Target, S-adenosylmethionine decarboxylase proenzyme from Ruminiclostridium: MRPKSNCLVEAKEEQYKFIGTHILGDLYGISNEKLENIDFLEKVVTDGIMKANASCHGIQVKKFNTGGITLIALLAESHVSVHTYPEYNSTFIDAFTCGEHCNPQLIIDTIVEGLKPQKVIINQVRRGKNKRIRYIKSD

Starting design, an 82-residue minibinder: SNEVIARAIREFFELLNELEREGFYVNQAQLTFYDGNKPPQVVLNLEPDDDSDLTPEERRRMRRRARRLIREFRRRVRRLQQ

The predicted pose of the binder on its target:
């Protein structure tokens, strides 16, 4: 998805945006066969990255003695991570994107649809809180 | 069901978009939801333009609009649970 500014009236030359959107998910009630399955987690994450039209530069995966998996995908100036806890039928996920042109929501939506949790806690946090956003006006 | 949860998450993000269109800066937002008999719980840290030249009356109008959007969101999610 491409960001579109209908009316960028004013932007100071050296005040580029130090802004990011971080979406965190605490997902509960997920079957262990998904949480312990590297191939499944990689597919769900890569599907989300593809739907978000993001570029994946690499994936690192580690499986622990508990059967839990940590998966981290490096994207162009962003990331997606998954940390599963089969002993709790639960996982932490997060996606962070810099700037305004990539939508972490699509990545999170796809992962949630693949994991099929029974309860979620979703947090969206705007980072770099920049009042310059309040000064951009439409024509 | 799992479909209900996915749709509720999409409705939650739409609520955040609607709030931004009404002039709020959404610093942080949290959704807690499961497919059951309980409504979705949202906690919002909004930065309205309180630092702007809004009168107290204008601020009250913005807050009423935000509350209306939140109620509409809750109704849409509750319909998914039915």
């Amino acid at each position: 998805m491409r960001p579109k500014s209908n009316c960028l009236v004013e932007a100071k030359e050296e005040q580029y945006k130090f802004i990011g959107t971080h979406i965190l998910g605490d997902l509960y009630g997920i079957s262990n066969e998904k949480l312990e399955n590297i191939d499944f987690l990689e597919k769900v994450v890569t599907d989300g990255i593809m739907k978000a039209n993001a570029s994946c530069h690499g994936i690192q995966v580690k499986k622990f003695n508990t059967g839990g998996i940590t998966l981290i995908a490096l994207l162009a100036e962003s990331h997606v991570s998954v940390h599963t806890y089969p002993e709790y039928n639960s996982t932490f996920i997060d996606a962070f994107t810099c700037g305004e042109h990539c939508n972490p929501q699509l990545i999170i939506d796809t992962i949630v649809e693949g994991l099929k949790p029974q309860k979620v806690i979703i947090n969206q946090v705007r980072r770099g809180k920049n009042k310059r956003i309040r000064y951009i006006k439409s024509d | 069901s799992n479909e209900v949860i996915a749709r509720a998450i999409r409705e939650f993000f739409e609520l955040l978009n609607e709030l931004e269109r009404e002039g709020f800066y959404v610093n942080q937002a949290q959704l807690t939801f499961y497919d059951g008999n309980k409504p979705p719980q949202v906690v919002l840290n909004l930065e309205p333009d309180d630092d702007s030249d809004l009168t107290p009356e204008e601020r009250r109008r913005m807050r009423r609009r935000a509350r209306r959007l939140i109620r509409e969101f809750r109704r849409r999610v509750r319909r998914l649970q039915q």

The site centred on a target strand running from Gln118 to Arg126 and the helix beside it. The binder's first strand paired with that strand, with backbone hydrogen bonds from Asn27, Ala29, Leu31 and Phe33 to target Arg126, Gln124, Ile122 and Val120, respectively. The binder's first helix laid Ile5, Ile9, Phe12 and Phe13 over a hydrophobic patch that included target Val112, Val120 and Ile122. Salt bridges joined binder Arg10, Glu20 and Glu47 to target Glu113, Arg126 and Lys129.

All structures and outcomes here were computed, and no binding was measured experimentally. Each mutant was made from, and compared with, the best binder so far, called the baseline.

## Mutant 1: helix and both strands

The first mutant was Arg10Lys + Gly23Asn + Phe33Leu + Glu47Asp. Arg10 and Glu47 had formed salt bridges with target Glu113 and Lys129, Phe33 had paired with target Val120, and Gly23 had no lasting contact.

Predicted affinity was essentially unchanged. Lys10 kept the bridge, Leu33 kept the backbone bond, Asp47 moved to target Lys131, and Asn23 stayed clear. These conservative substitutions probably preserved the chemistry that mattered.

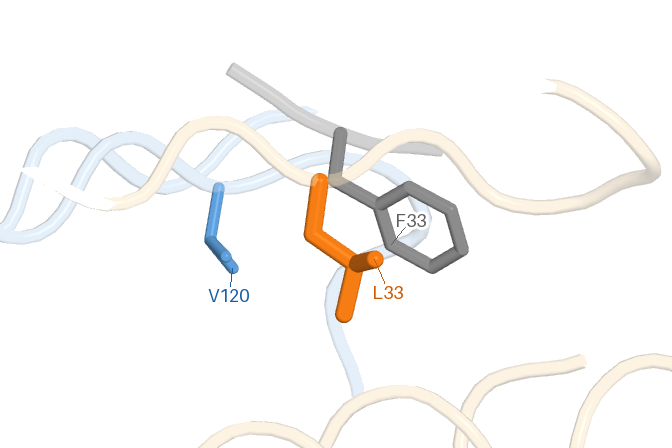
Phe33Leu beside target Val120, with the old side chain gray, the new one orange and target residues blue. The close-ups each come from a single predicted structure, whose polar contacts are dashed; the text follows the consensus of the predictions, so the two can differ.

## Mutant 2: proline in the first helix

Arg10Pro replaced the side chain that bridged to target Glu113.

The mutant came out level in the prediction. The binder shifted, and Pro10 rested against target Asp109. Proline lacks a charge and usually strains a helix, so the bridge appeared dispensable, although new contacts such as binder Asn17 with target Gln105 may have compensated.

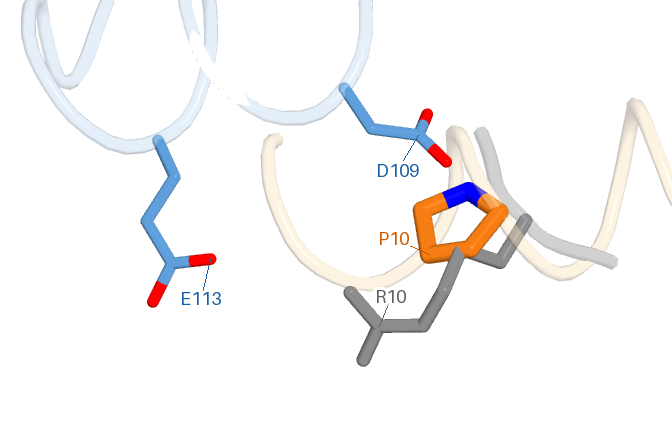
Arg10Pro with target Asp109 and Glu113.

## Mutant 3: position 28

Gln28Leu put a hydrophobic residue in the first strand, where glutamine had leaned against target Val125.

Predicted affinity held steady. Leu28 touched the same valine, suggesting that extra hydrophobicity offered little here.

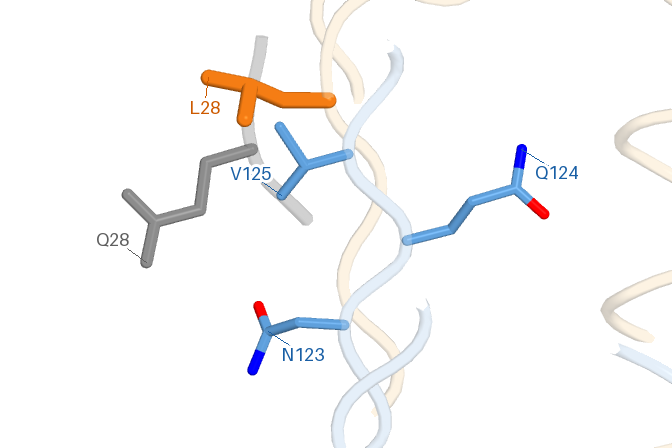
Gln28Leu opposite target Asn123, Gln124 and Val125.

## Mutant 4: hydrophobic substitutions

Next came Ile5Val + Leu31Phe + Thr32Ile + Glu47Val. Ile5 had touched target Gln118 and Val120, Leu31 had paired with Ile122, Thr32 had met Ile121, and Glu47 had bridged to Lys129.

The prediction showed no real difference. The first three positions kept their partners, with Val5 adding target Pro117, while Val47 traded the bridge for contact with target Ile133. Binder Arg10 switched its bridge to target Asp109. The exchanges may have balanced out.

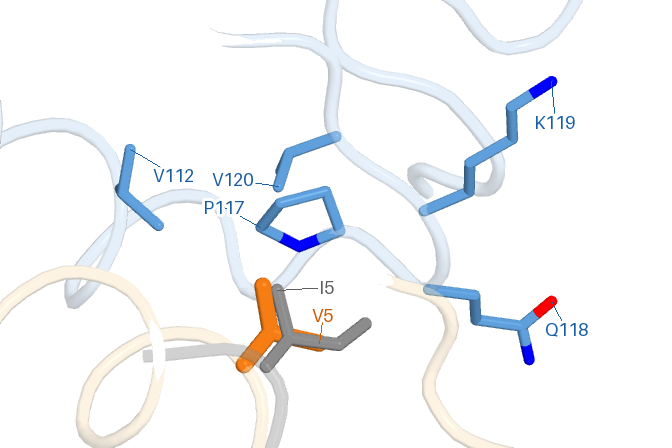
Ile5Val near target Pro117, Gln118 and Val120.

## Mutant 5: both helices and the first strand

In Ile5Ala + Tyr25Phe + Gln28Glu + Glu72Arg, the first three residues had touched the target: Ile5 at Gln118 and Val120, Tyr25 at Arg126, and Gln28 at Val125. Glu72, in the second helix, had no regular partner.

Predicted affinity stayed about the same. The binder repositioned, Ala5 and Glu28 only grazed the target, Phe25 met target Arg126 and Lys129, and Arg72 remained free. Close packing at positions 5 and 28 seemed optional in this combination.

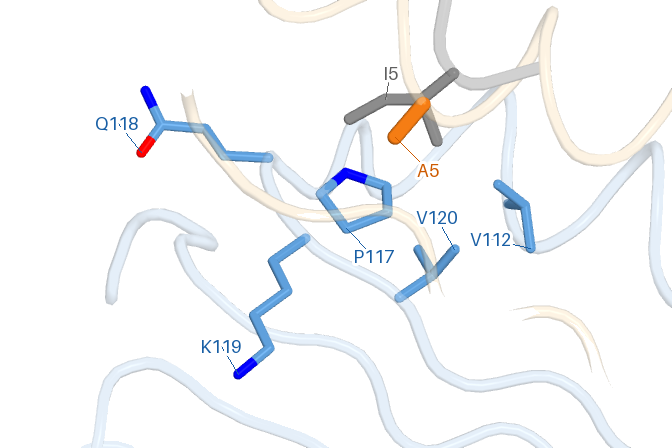
Ile5Ala near target Pro117, Gln118 and Val120.

## Mutant 6: the second helix

Arg59Tyr exchanged a positive side chain with no persistent target contact for an aromatic one.

This left predicted affinity where it was. Tyr59 also failed to engage the target, which probably explains the result.

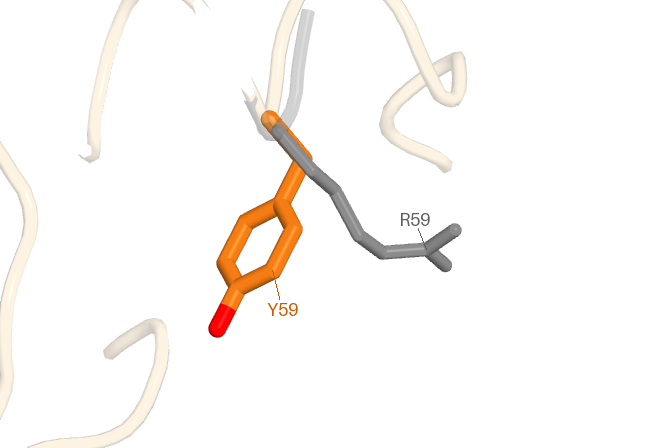
Arg59Tyr, with the old binder superimposed on the new pose and no target residue close enough to draw.

## Mutant 7: along the paired strand

Glu20Asp + Ala29Leu + Leu31Ile + Glu47Gln altered the residues bridging to target Arg126 and Lys129, and the two whose backbones paired with target Gln124 and Ile122.

Predicted affinity was far lower, and the binder could not be placed reliably, leaving no contacts to interpret. Leu29 may have crowded the strand pairing, branched Ile31 may have fitted poorly, or the shorter Asp20 may have missed Arg126. Glu47Gln was a weaker suspect, since that position had accepted other residues, but no mutation was isolated.

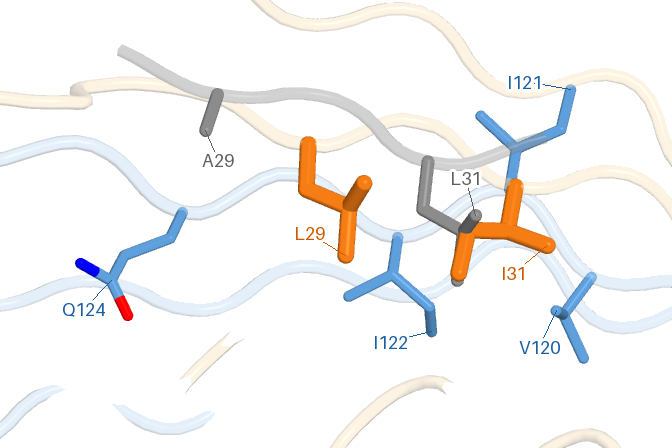
Leu31Ile and Ala29Leu, superimposed on the earlier design's pose, beside target Val120, Ile121, Ile122 and Gln124.

## Mutant 8: position 9

Ile9Val removed one methyl group from a first-helix residue lying against target Val112, Val120 and Ile122.

The mutant came out ahead in the prediction and became the baseline. Val9 only brushed those residues and Asp109, while binder Ile5, Arg10 and Phe13 gained contacts with target Pro117, Asp109 and Ile108, respectively. A smaller hydrophobic side chain may have let the helix settle better. Similar contacts had appeared in neutral mutants, however, so they did not fully explain the gain.

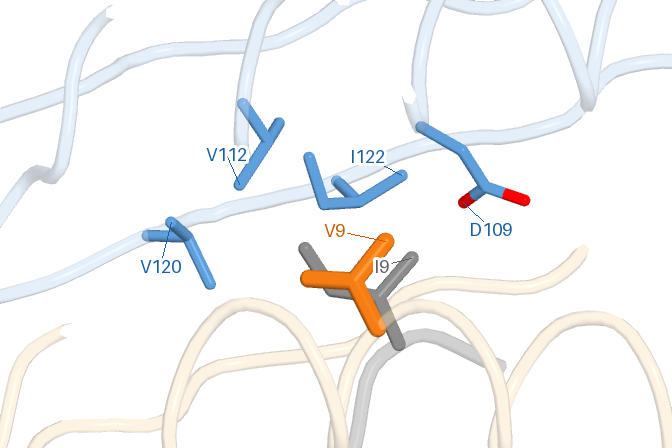
Ile9Val facing target Asp109, Val112, Val120 and Ile122.

## Mutant 9: position 59 again

Arg59Tyr was repeated on the Val9 baseline, where Arg59 still had no target partner.

Again, predicted affinity did not move appreciably. The tyrosine apparently remained too distant to contribute.

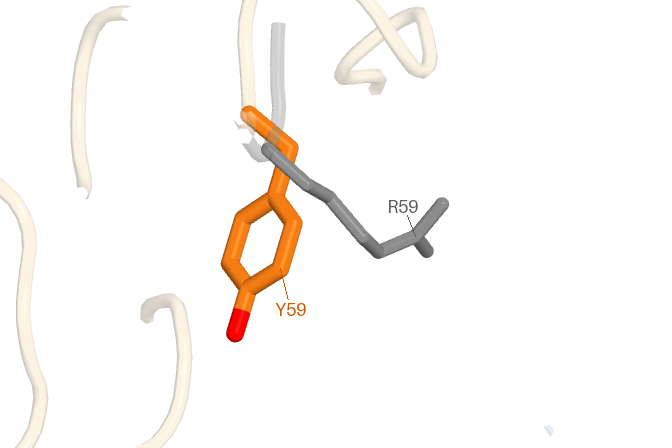
Arg59Tyr, with the old binder overlaid on the new pose and no target residue near enough to show.

## Mutant 10: the N-terminus

Asn2Pro replaced a loop residue that touched target Lys116 and hydrogen-bonded to the backbone of Lys116 and Pro117.

The mutant tied with the baseline in the prediction. Pro2 retained the Lys116 contact without the hydrogen bonds, which were probably worth little at a chain end where water competes.

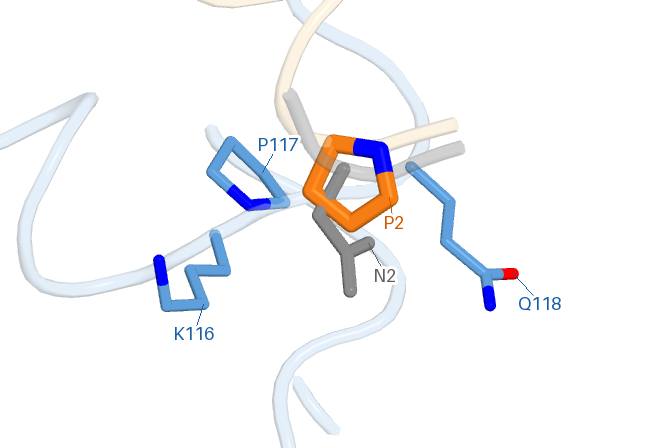
Asn2Pro beside target Lys116, Pro117 and Gln118.

## Mutant 11: an aromatic hydroxyl

Tyr25Phe removed the hydroxyl from a first-strand ring resting against target Arg126 and Lys129.

Predicted affinity was similar. Phe25 kept only Arg126, and binder Glu47 picked up target Arg134. As in mutant 5, the ring alone seemed sufficient.

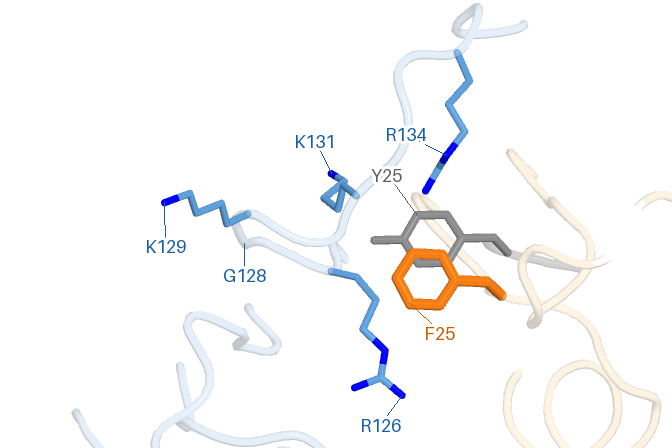
Tyr25Phe with target Arg126, Lys129, Lys131 and Arg134.

## Mutant 12: the second strand

Glu47Val, now alone, removed the carboxylate that bridged to target Lys129.

The prediction favored neither design. Val47 lay against target Lys131, Arg132 and Ile133, and binder Val42 and Leu44 gained backbone hydrogen bonds to target Ser138 and Ile136. Valine suits strands, and the added pairing may have offset the lost bridge.

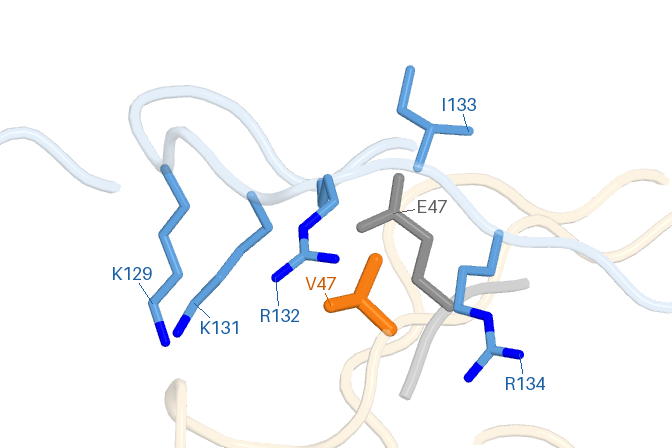
Glu47Val beside target Lys129, Lys131, Arg132 and Ile133.

## Mutant 13: a binder loop

Leu54Val shortened a loop residue that had no consistent contact with the target.

Predicted affinity neither increased nor decreased noticeably. Val54 likewise stayed off the interface, presumably leaving it undisturbed.

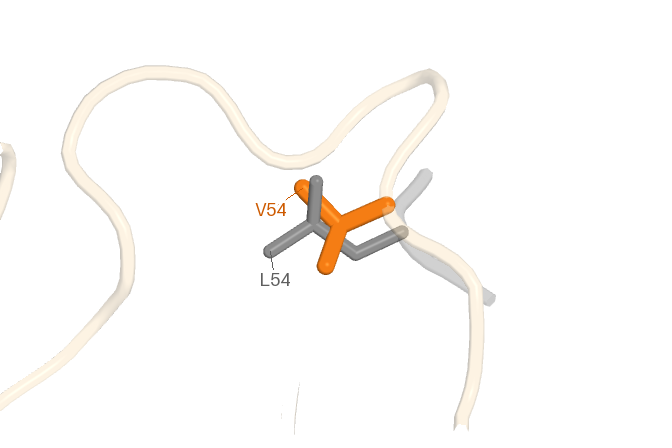
Leu54Val, with the old binder aligned to the new pose and no target residue within drawing range.

## Mutant 14: aromatic and polar substitutions

This mutant combined Asn2Trp + Ile5Phe + Val9Asn + Val26Glu. Asn2 had bonded to the target backbone at Lys116 and Pro117, and Ile5 had touched target Pro117, Gln118 and Val120. Val9 had skimmed the hydrophobic patch, and Val26 had grazed target Arg126.

Predicted affinity decreased sharply, and the binder moved. Trp2 reached target Val112 and Val120, while Phe5 occupied Val9's former place against Val112, Val120 and Ile122. Asn9 hydrogen-bonded to target Asp109, Glu26 still grazed Arg126, and binder Phe12 lost target Ile122. Bulky rings and a polar residue at position 9 plausibly displaced the helix, though their effects could not be separated.

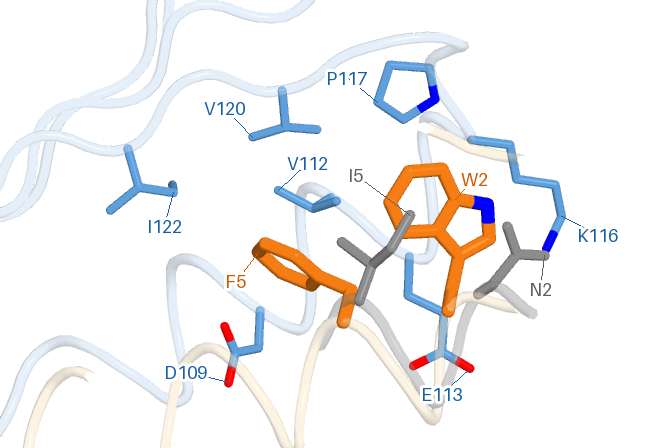
Ile5Phe and Asn2Trp near target Val112, Lys116, Pro117, Val120 and Ile122, with the old binder superimposed on the new pose.

## Mutant 15: first strand and second helix

Gln28Ala + Tyr34Ser + Arg59Tyr + Arg74Phe trimmed two strand residues that had touched target Val125 and Lys119, and replaced two arginines that lacked regular partners.

Predicted affinity was higher, and all four mutations entered the baseline. Ala28 made only light contact, Ser34 kept target Lys119, and Tyr59 and Phe74 brushed target Arg134 and Ser138. Binder Asp35 gained a backbone hydrogen bond to target Gln118. Smaller side chains may have eased the strand pairing, although mutant 1 had gained that bond without benefit. Arg59Tyr alone had been neutral twice, and no single mutation could be credited.

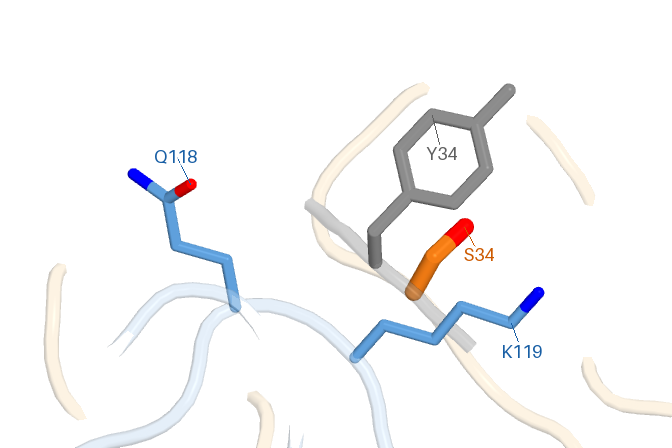
Tyr34Ser beside target Gln118 and Lys119.

## Mutant 16: position 31

Leu31Phe enlarged the first-strand residue whose backbone paired with target Ile122.

The mutant kept pace with the baseline in the prediction. The backbone bond survived, and binder Thr32 gained contact with target Ile121. As in mutant 4, there seemed to be room for a ring but no reward.

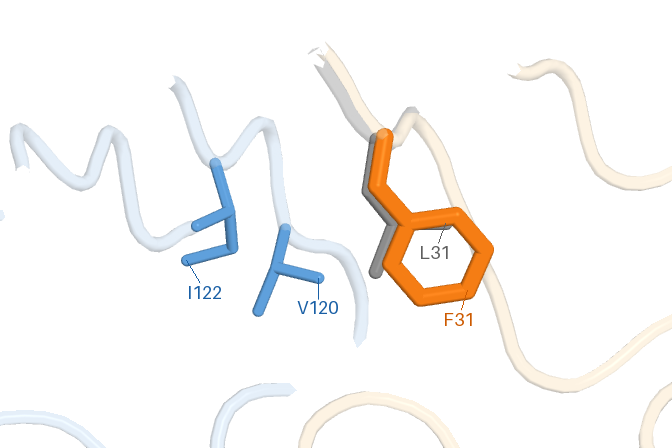
Leu31Phe with target Val120 and Ile122.

## Mutant 17: first helix and second strand

In Phe12Tyr + Gln41Arg + Leu44Ala + Leu46Phe, Phe12 had rested on target Ile122 and Gln41 had been free. Leu44 and Leu46 had paired through their backbones with target Ile136 and Arg134.

Predicted affinity was comparable. Tyr12 added a hydrogen bond to the backbone of target Ile122, and binder Pro48 bonded to target Lys131. Positions 41, 44 and 46 had no lasting contacts, and the Glu47 bridge disappeared. Either the second strand's pairing mattered little or the new bonds compensated.

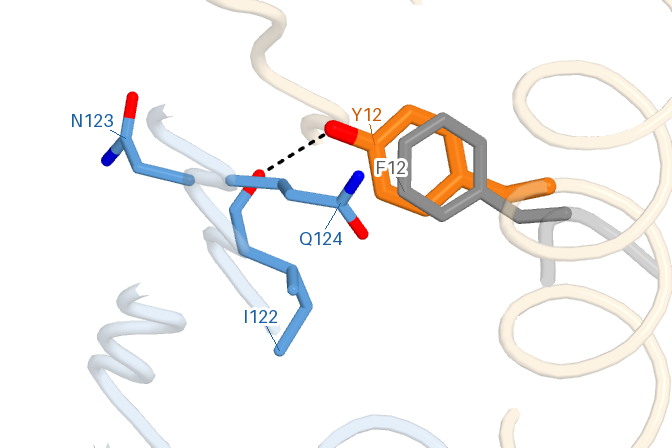
Phe12Tyr beside target Ile122, Asn123 and Gln124.

## Mutant 18: position 74

Phe74Arg restored the original second-helix residue where phenylalanine had brushed target Ser138.

No clear change in predicted affinity followed. Arg74 made no stable contact, binder Asp51 gained a salt bridge to target Arg132, and the Glu47 bridge was lost. Phe74 was therefore probably not needed for mutant 15's gain.

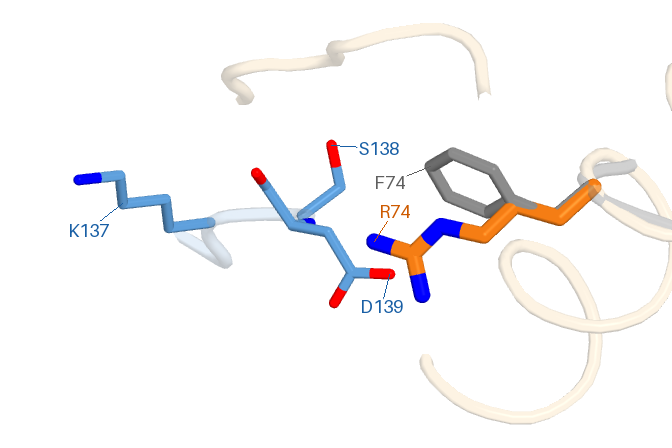
Phe74Arg near target Lys137, Ser138 and Asp139.

## Mutant 19: position 70

Ile70Lys put a charge in the second helix, where isoleucine had lightly touched target Ser138.

The two designs were about even in the prediction. Lys70 lost that contact, which was probably too marginal to matter.

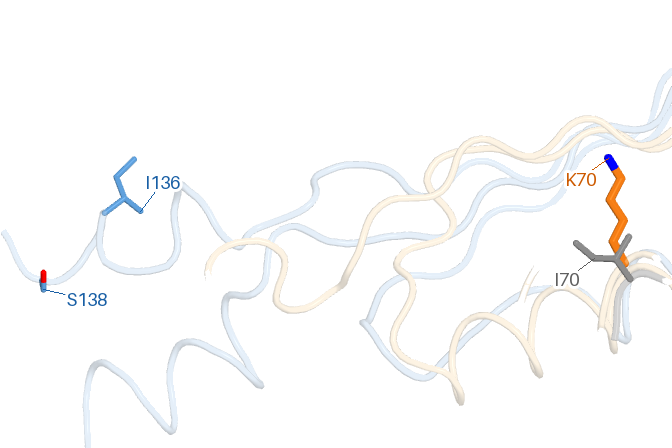
Ile70Lys near target Ile136 and Ser138.

## The best design

Mutant 15 was the best overall, carrying Ile9Val + Gln28Ala + Tyr34Ser + Arg59Tyr + Arg74Phe. Its predicted affinity was higher than the starting design's, and its interface was modelled with confidence.

Final sequence: SNEVIARAVREFFELLNELEREGFYVNAAQLTFSDGNKPPQVVLNLEPDDDSDLTPEEYRRMRRRARRLIREFFRRVRRLQQ

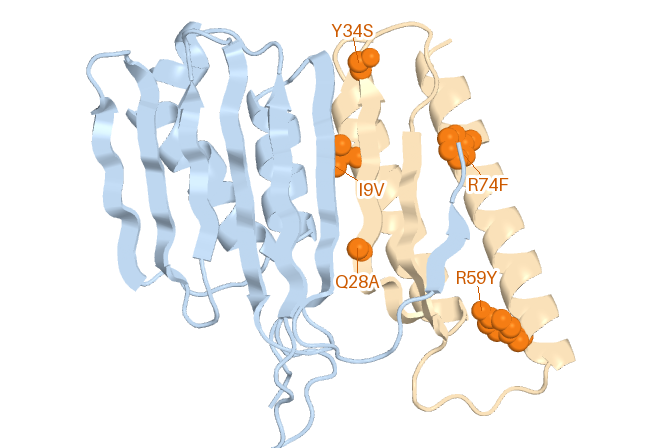
The final complex, with the target pale blue, the binder pale orange and side chains differing from the start as orange spheres.

## What the target wants

The predictions favored a binder strand paired along target Gln118 to Arg126 through the backbones of positions 27, 29, 31, 33 and 35. The best design had small residues at 28, 29 and 34, while leucine or phenylalanine served at 31 and 33.

Over target Ile108, Val112, Val120 and Ile122, they favored a hydrophobic helix face. Valine at 9 was the only improvement traced to one mutation. It sat alongside a small or medium aliphatic residue at 5, an aromatic at 12 and Phe13, which was never varied. Glu20 bridged to target Arg126 in the best design and was never tested alone.

The salt bridges from positions 10 and 47 were replaceable, and single changes in the second helix had little effect. The predictions argued against combining large aromatics at 2 and 5 with polar residues at 9 and 26. They also disfavored the combination that shortened Glu20, enlarged Ala29 and placed isoleucine at 31 and glutamine at 47.